# Nanobody changes at a response regulatory domain

An isoleucine on one of the target's helices sits in the middle of this site, where the nanobody's CDR2 and CDR3 loops meet. The target is a response regulatory domain-containing protein from a Dehalococcoidia bacterium, and the binder is a 112-residue VHH. All structures and binding effects here come from computation, not measurement.

Target sequence: MQEQRRVLVVGRDTDDMDTVTSTLEGSGYSVTGTLHDDIAIDLAASSEFDAILMADMTQKERTELRGEVLRKQPKIKVVQAEGPESVLTLLKQALR

Starting binder: EVQLVESGGGLVQAGGSLRLSCVASGILIRDRPMAWYRQPPGNERDWVATIEGKKTYYADSVKGRFTVSRDNAKNTLYLQMNSLEPEDTATYYCWDYESKIWGQGTLVTVSS

Backbone model:
């Protein structure tokens, strides 16, 4: 049985979220996406993820969320995307 | 002014089912991110399930057994709990992520 890599995507924009989710699912990832940091923290406290991908966030927001998520899952790979077009490349690099 | 009132808890035998309700006032729950949490006796409050727009998320421990849903017309959030286990015994709380308001909780006791 082949296990999918699990990716938690956190963003701010619905259209960007839809694009990122479709791109990653089309490449075989299992994607859980949310527009709210508190939901991302709840998910990270209860479910294992191989990576968290942060999109459309300020540096302050990324720093705060990264800290909370790493407390819950210290081995999670943290990926910061500047837009939907770079997410697959960055994710593959982080998970190699 | 925001109030969340949980109900539907009670005593149930292992393998049984319950449906919890959370009636909201002071907000409209449509499309609003909301959650269920639970606090087992003597333990910290744990996340159970979240609804965000059309998406639902579940803690691994309840996945496949619990379903979160809402009825916008009744302004009510639900948690359907099936195949209950003694480890599900807890006070269950409704949570609104935006207002950061908790309900008072409803007790679920699952006996073996």
């Amino acid at each position: 049985m082949q296990e999918q890599r699990r990716v938690l995507v956190v963003g701010r924009d619905t259209d960007d979220m839809d694009t990122v989710t479709s791109t990653l699912e089309g490449s075989g990832y299992s994607v859980t996406g949310t527009l709210h940091d508190d939901i991302a923290i709840d998910l990270a406290a209860s479910s294992e993820f191989d990576a968290i991908l942060m999109a459309d966030m300020t540096q302050k927001e990324r720093t705060e969320l990264r800290g909370e998520v790493l407390r819950k899952q210290p081995k999670i790979k943290v990926v910061q995307a500047e837009g939907p077009e770079s997410v697959l490349t960055l994710l593959k690099q982080a998970l190699r | 002014e925001v109030q969340l009132v949980e109900s539907g808890g009670g005593l149930v035998q292992a393998g049984g089912s319950l449906r919890l309700s959370c009636v909201a006032s002071g907000i409209l729950i449509r499309d609003r991110p909301m959650a269920w949490y639970r606090q087992p006796p003597g333990n910290e409050r744990d996340w159970v399930a979240t609804i965000e727009g059309k998406k639902t998320y579940y803690a691994d421990s309840v996945k496949g057994r619990f379903t979160v849903s809402r009825d916008n017309a009744k302004n009510t959030l639900y948690l359907q709990m099936n195949s209950l286990e003694p480890e599900d015994t807890a006070t269950y709380y409704c949570w609104d992520y935006e207002s950061k308001i908790w309900g008072q909780g409803t007790l679920v006791t699952v006996s073996s």

Numbering runs sequentially along each chain and follows no antibody scheme. In the starting design, binder T50, E52, Y57 and Y97 surround that isoleucine, target I39. Framework residues Y37 and W47 meet the same helix, while binder E52 and Y57 also reach the neighbouring target strand, T32 to T34. Each candidate changes the current lead, which is initially the starting design.

## 1. Y57T/Y97H

With Y57T/Y97H, the binder is predicted to hold the target far less firmly. In the lead, Y57 of CDR2 lies against target T32, I39 and L43 and hydrogen-bonds to the G33 backbone. Y97 of CDR3 covers target D38 and I39 and hydrogen-bonds to D42. The candidate has no reliable placement on the target. Shrinking both side chains probably removes too much packing, though their effects cannot be separated. The starting design stays the lead.

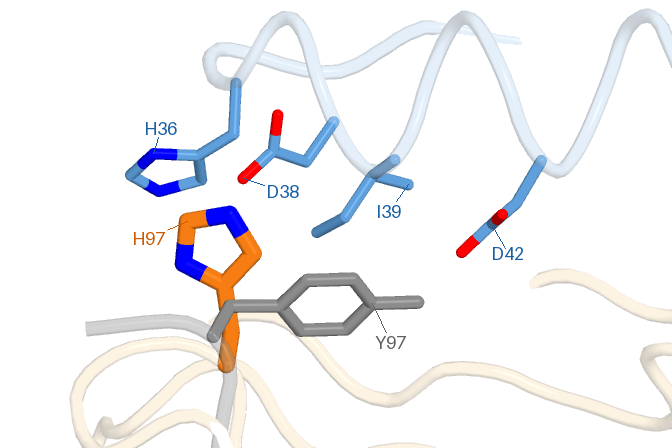
Binder change Y97H beside target H36, D38, I39 and D42, with the old side chain gray, the new one orange and target residues blue. Throughout, dashed lines are the polar contacts of just the one model drawn; some don't hold up in repeat predictions, and the text doesn't count them.

## 2. Y57N/Y58I/Y97V

It would seem that Y57N/Y58I/Y97V leaves predicted affinity far lower. Binder Y58 only grazes target S47, so the likelier cause is the loss of the other two tyrosines. Neither asparagine nor valine offers a ring's broad face to target I39, and a valine side chain cannot hydrogen-bond to target D42. No dependable complex emerges to confirm this, and the changes are dropped.

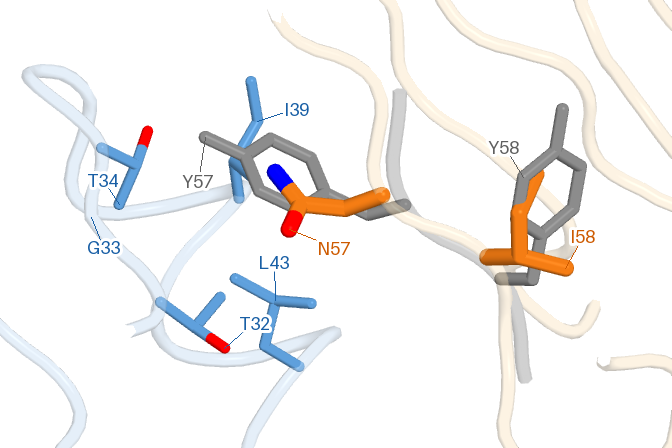
Y57N and Y58I beside target T32, G33, T34, I39 and L43.

## 3. A59L/E98D

A59L/E98D is tried, and modelled binding rises. In CDR3, E98 only brushes target H36, whereas the shorter D98 hydrogen-bonds to it, perhaps because its carboxylate sits better against the imidazole. Binder position 59 has only a marginal contact with target S46 as either alanine or leucine. The new bond is a plausible explanation, but the changes arrive together. Both enter the current lead.

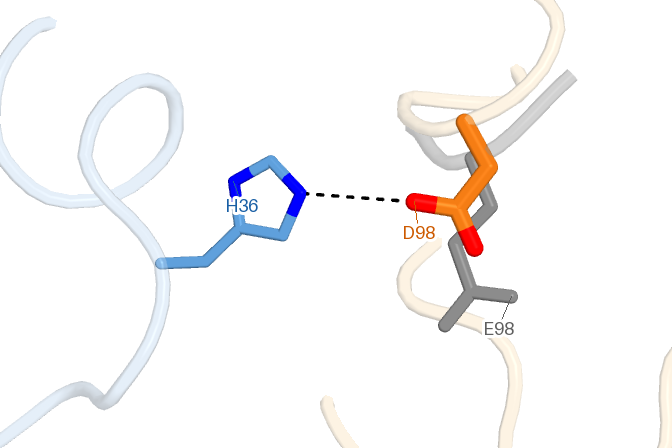
E98D beside target H36.

## 4. P33S/E52D

Carrying P33S/E52D, the binder is expected to bind far worse than the current lead. E52 in CDR2 rests against target T34 and I39 and hydrogen-bonds to T34 and the L35 backbone. Aspartate, with the same charge but one methylene less, keeps only the I39 contact. In CDR1, P33's packing against target H36 gives way to faint serine contacts with H36 and I39. Either loss could matter, and neither change is kept.

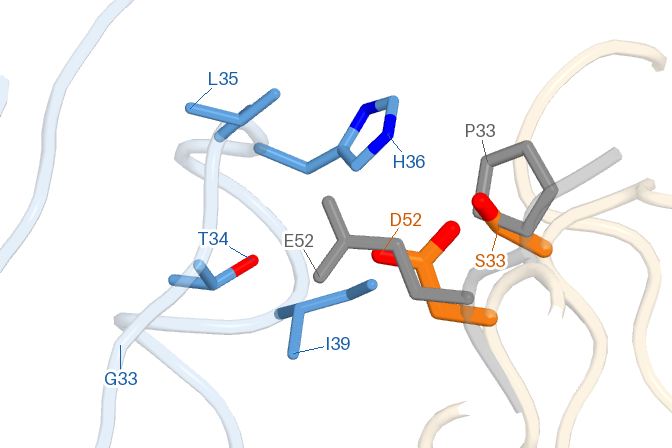
E52D and P33S beside target G33, T34, L35, H36 and I39.

## 5. R30S

With R30S, the binder is predicted to hold the target about as firmly as before. This CDR1 position makes no lasting contact as arginine or serine, which probably explains why removing a long, charged side chain matters so little. The current lead keeps R30.

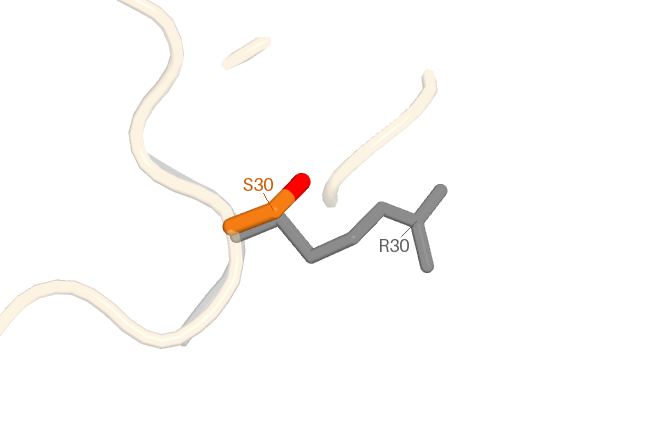
R30S, with no target residue near enough to be drawn.

## 6. K55P/Y97D

K55P/Y97D appears to leave computed affinity far lower, with no trustworthy bound arrangement. Binder Y97 had rested on target D38, I39 and D42, and aspartate would replace its ring with a negative charge beside two acids. Binder K55 only skims target M17 and G33, but proline could distort CDR2. Both explanations are inferences, and the lead is unchanged.

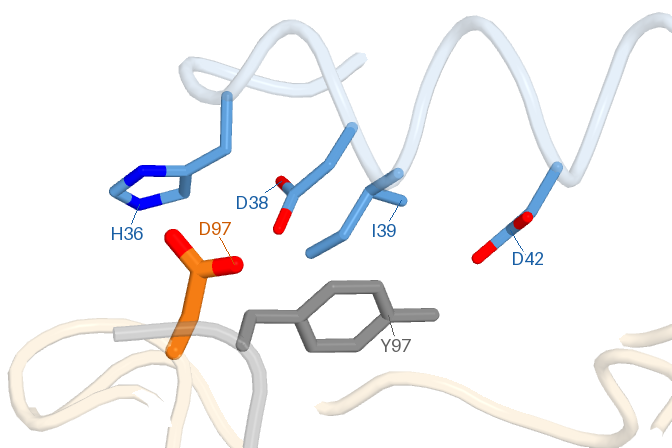
Y97D beside target H36, D38, I39 and D42.

## 7. Y57F

Y57F is tried, and binding rises in the model. Phenylalanine keeps the packing against target T32, I39 and L43 but lacks the hydroxyl, so this position no longer bonds to the target G33 backbone. Binder K55 now makes a hydrogen bond there instead. A plain ring may suit this largely nonpolar patch better while a neighbour satisfies the backbone. F57 joins the current lead.

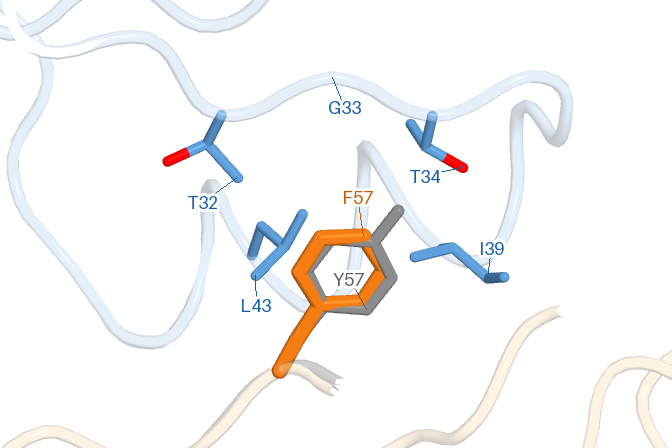
Y57F beside target T32, G33, T34, I39 and L43.

## 8. F57I

Carrying F57I, the binder is predicted to bind far worse than the current lead. Isoleucine still meets target T32 and L43 but loses I39. Hydrophobicity alone therefore seems insufficient: a short, branched side chain apparently cannot span the patch as a flat ring does. F57 stays.

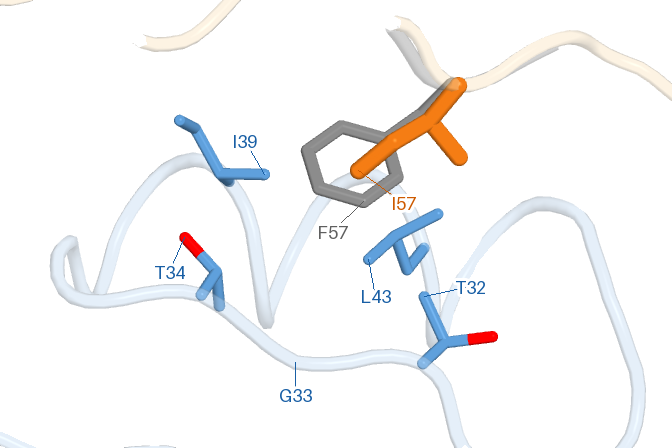
F57I beside target T32, G33, T34, I39 and L43.

## 9. E52R/F57L/Y97H

With E52R/F57L/Y97H, the modelled binder holds the target far less firmly and finds no convincing position on it. All the replaced residues had touched target I39. The changes also remove the carboxylate that bonded to target T34 and L35 and the tyrosine that bonded to target D42. No single change can be blamed from this candidate, and none is carried forward.

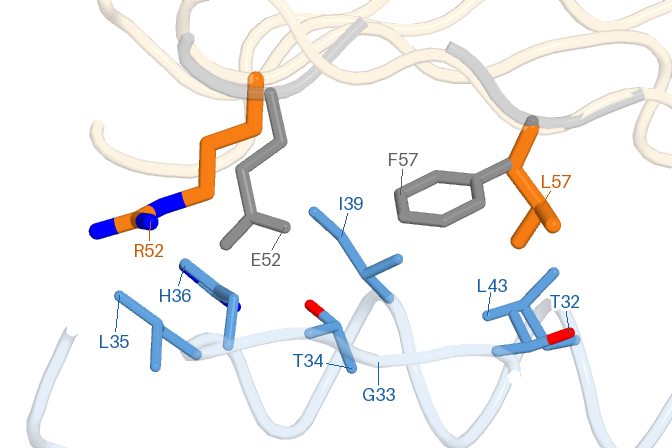
E52R and F57L, laid onto the earlier design's pose, beside target T32, G33, T34, L35, H36, I39 and L43.

## 10. F57H/D98E

It would seem that F57H/D98E leaves predicted affinity lower. Histidine keeps the contact with target L43 but loses T32 and I39, suggesting that a smaller, polar ring fits poorly. Binder D98 only grazes target H36 in this lead's structure, and E98 has no persistent contact. The larger visible loss is at position 57, although the pair does not isolate it. The lead stands.

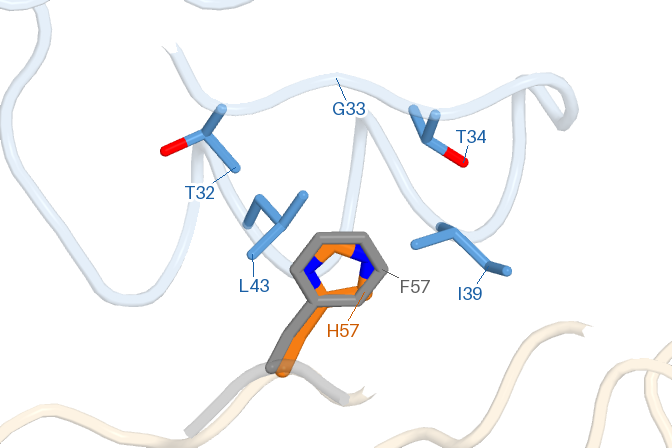
F57H beside target T32, G33, T34, I39 and L43.

## 11. E52R

E52R is tried alone, and modelled binding drops sharply. The binder can no longer be placed with confidence. Glutamate can accept hydrogen bonds from target T34 and the L35 backbone, whereas arginine is a longer, positively charged donor. Together with candidate 4, this suggests that the position depends on both reach and acceptor chemistry. E52 is retained.

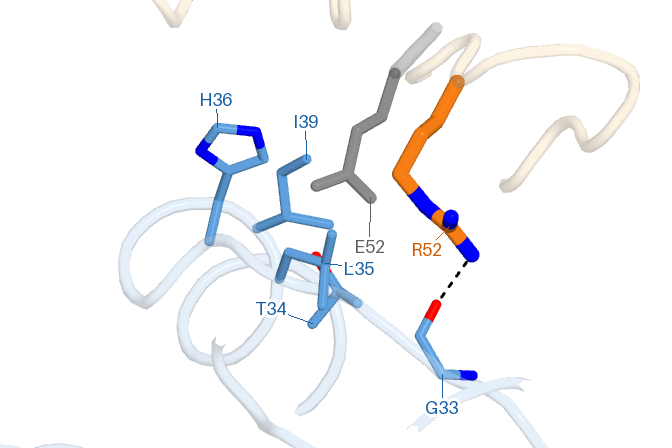
E52R beside target G33, T34, L35, H36 and I39.

## 12. K55L/L59A

Carrying K55L/L59A, the binder is expected to bind worse than the current lead. Leucine has no side-chain donor, and position 55 loses its hydrogen bond to the target G33 backbone. Position 59 stays in slight contact with target S46. Elsewhere, binder D60 gains a backbone hydrogen bond to target S46 and packing against S47, while binder Y97 stops packing against target D42. The gains apparently fail to offset the losses, and the candidate is set aside.

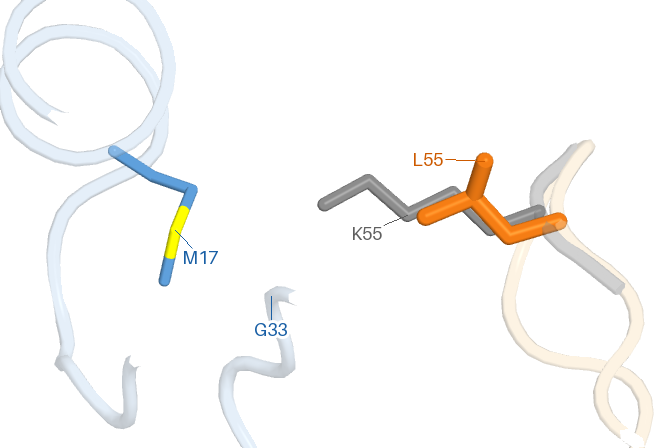
K55L beside target M17 and G33.

## 13. L59A

With L59A alone, the binder is predicted to hold the target about as firmly as the lead does. Either side chain only brushes target S46. Binder Y97 again loses its packing against target D42, at no evident cost. This points to K55L as the main liability in candidate 12 and, less directly, to E98D as the useful change in candidate 3. The lead keeps L59.

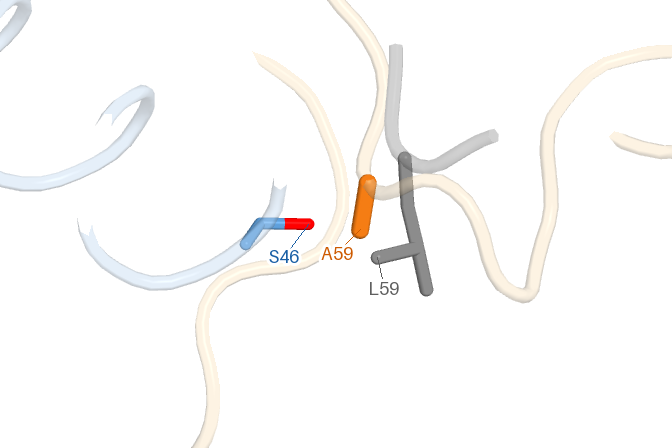
L59A beside target S46.

## 14. L28S/R30S/G53K

L28S/R30S/G53K seems to leave computed affinity about where it was. CDR1 positions 28 and 30 have no stable contact with the target before or after. The new lysine in CDR2 just reaches target T14 and L35, without forming a hydrogen bond or salt bridge. The current lead is unchanged.

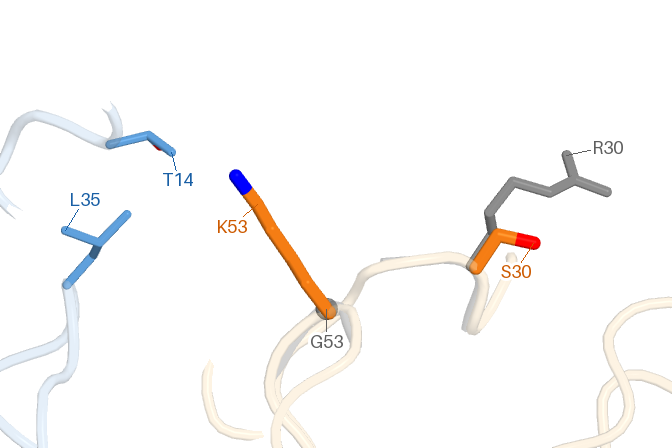
G53K and R30S, shown with target T14 and L35.

## 15. L28S/R30S/S99L

L28S/R30S/S99L is tried, and predicted binding rises. None of these positions engages the target steadily in either form, so the contacts do not explain the gain. Comparison with candidate 14 hints at S99L in CDR3, but that candidate also carries G53K, and S99L is not tested alone. All three changes enter the current lead.

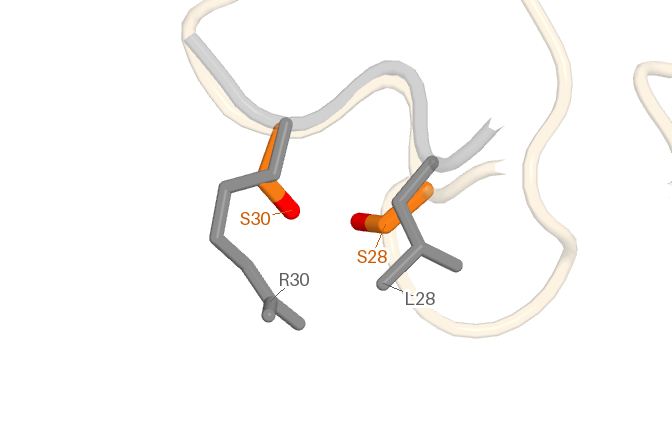
L28S and R30S, with no target residue near enough to be drawn.

## 16. F57W

Carrying F57W, the binder is computed to bind worse than the current lead. Tryptophan still covers target T32, I39 and L43, but binder D60 loses its hydrogen bond to target S47. The bulkier ring may shift the binder enough to disturb that edge of the interface. F57 stays.

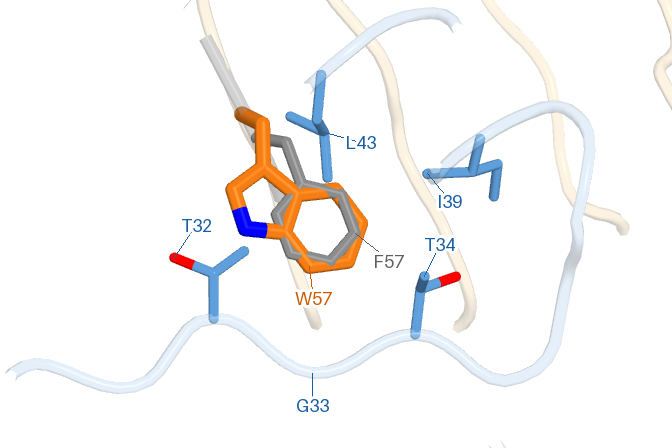
F57W beside target T32, G33, T34, I39 and L43.

## 17. E52H/Y97H

With E52H/Y97H, the binder is predicted to hold the target far less firmly, and no well-defined complex results. In the lead, E52 bonds to target T34 and the L35 backbone, while Y97 lies across target H36, D38, I39 and D42 and bonds to D42. Histidine probably reproduces neither glutamate's bonding geometry nor tyrosine's reach, though the share of each is unknown. Neither change is kept.

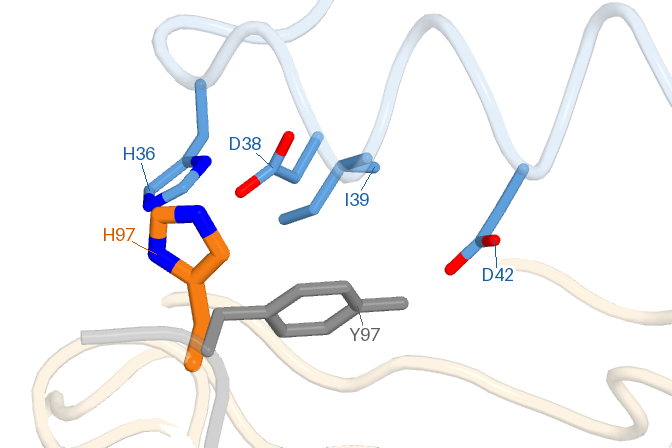
Y97H, laid onto the earlier design's pose, beside target H36, D38, I39 and D42.

## The final design

The best design overall is candidate 15, which carries L28S/R30S/Y57F/A59L/E98D/S99L relative to the start. It is predicted to bind far better than the starting design, and its interface is modelled with confidence.

Final binder: EVQLVESGGGLVQAGGSLRLSCVASGISISDRPMAWYRQPPGNERDWVATIEGKKTFYLDSVKGRFTVSRDNAKNTLYLQMNSLEPEDTATYYCWDYDLKIWGQGTLVTVSS

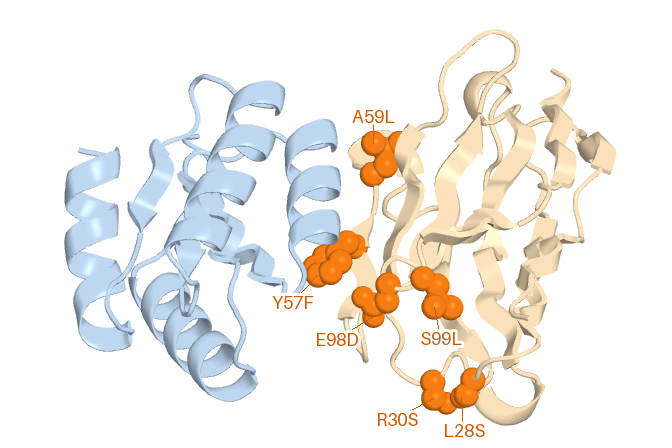
The whole final complex, with the target pale blue, the binder pale orange and the side chains that differ from the start as orange spheres.

## What this target wants from a binder

The predictions favor aromatic packing around target I39, bordered by well-placed hydrogen bonds. At binder position 57, phenylalanine does best among the residues tried, spanning target T32, I39 and L43. Position 52 favors glutamate, which reaches target T34 and the L35 backbone. Alongside F57, lysine at 55 appears useful as a donor to the target G33 backbone.

Facing the target's acidic D38 and D42, the favored design keeps Y97, Y37 and K100. Every candidate that replaces Y97 fares far worse, although always with other changes present. Binder Y37, W47, T50, D60 and K100 make contacts but are never varied. Binder P33 and D98 meet target H36, with only indirect evidence for their value, while positions 30 and 59 tolerate the alternatives tried.

The predictions argue against a smaller or bulkier side chain at 57, a shorter or positively charged one at 52, and a nonpolar one at 55. They also disfavor giving up the tyrosine at 97, where an acid would face the target's own negative charges.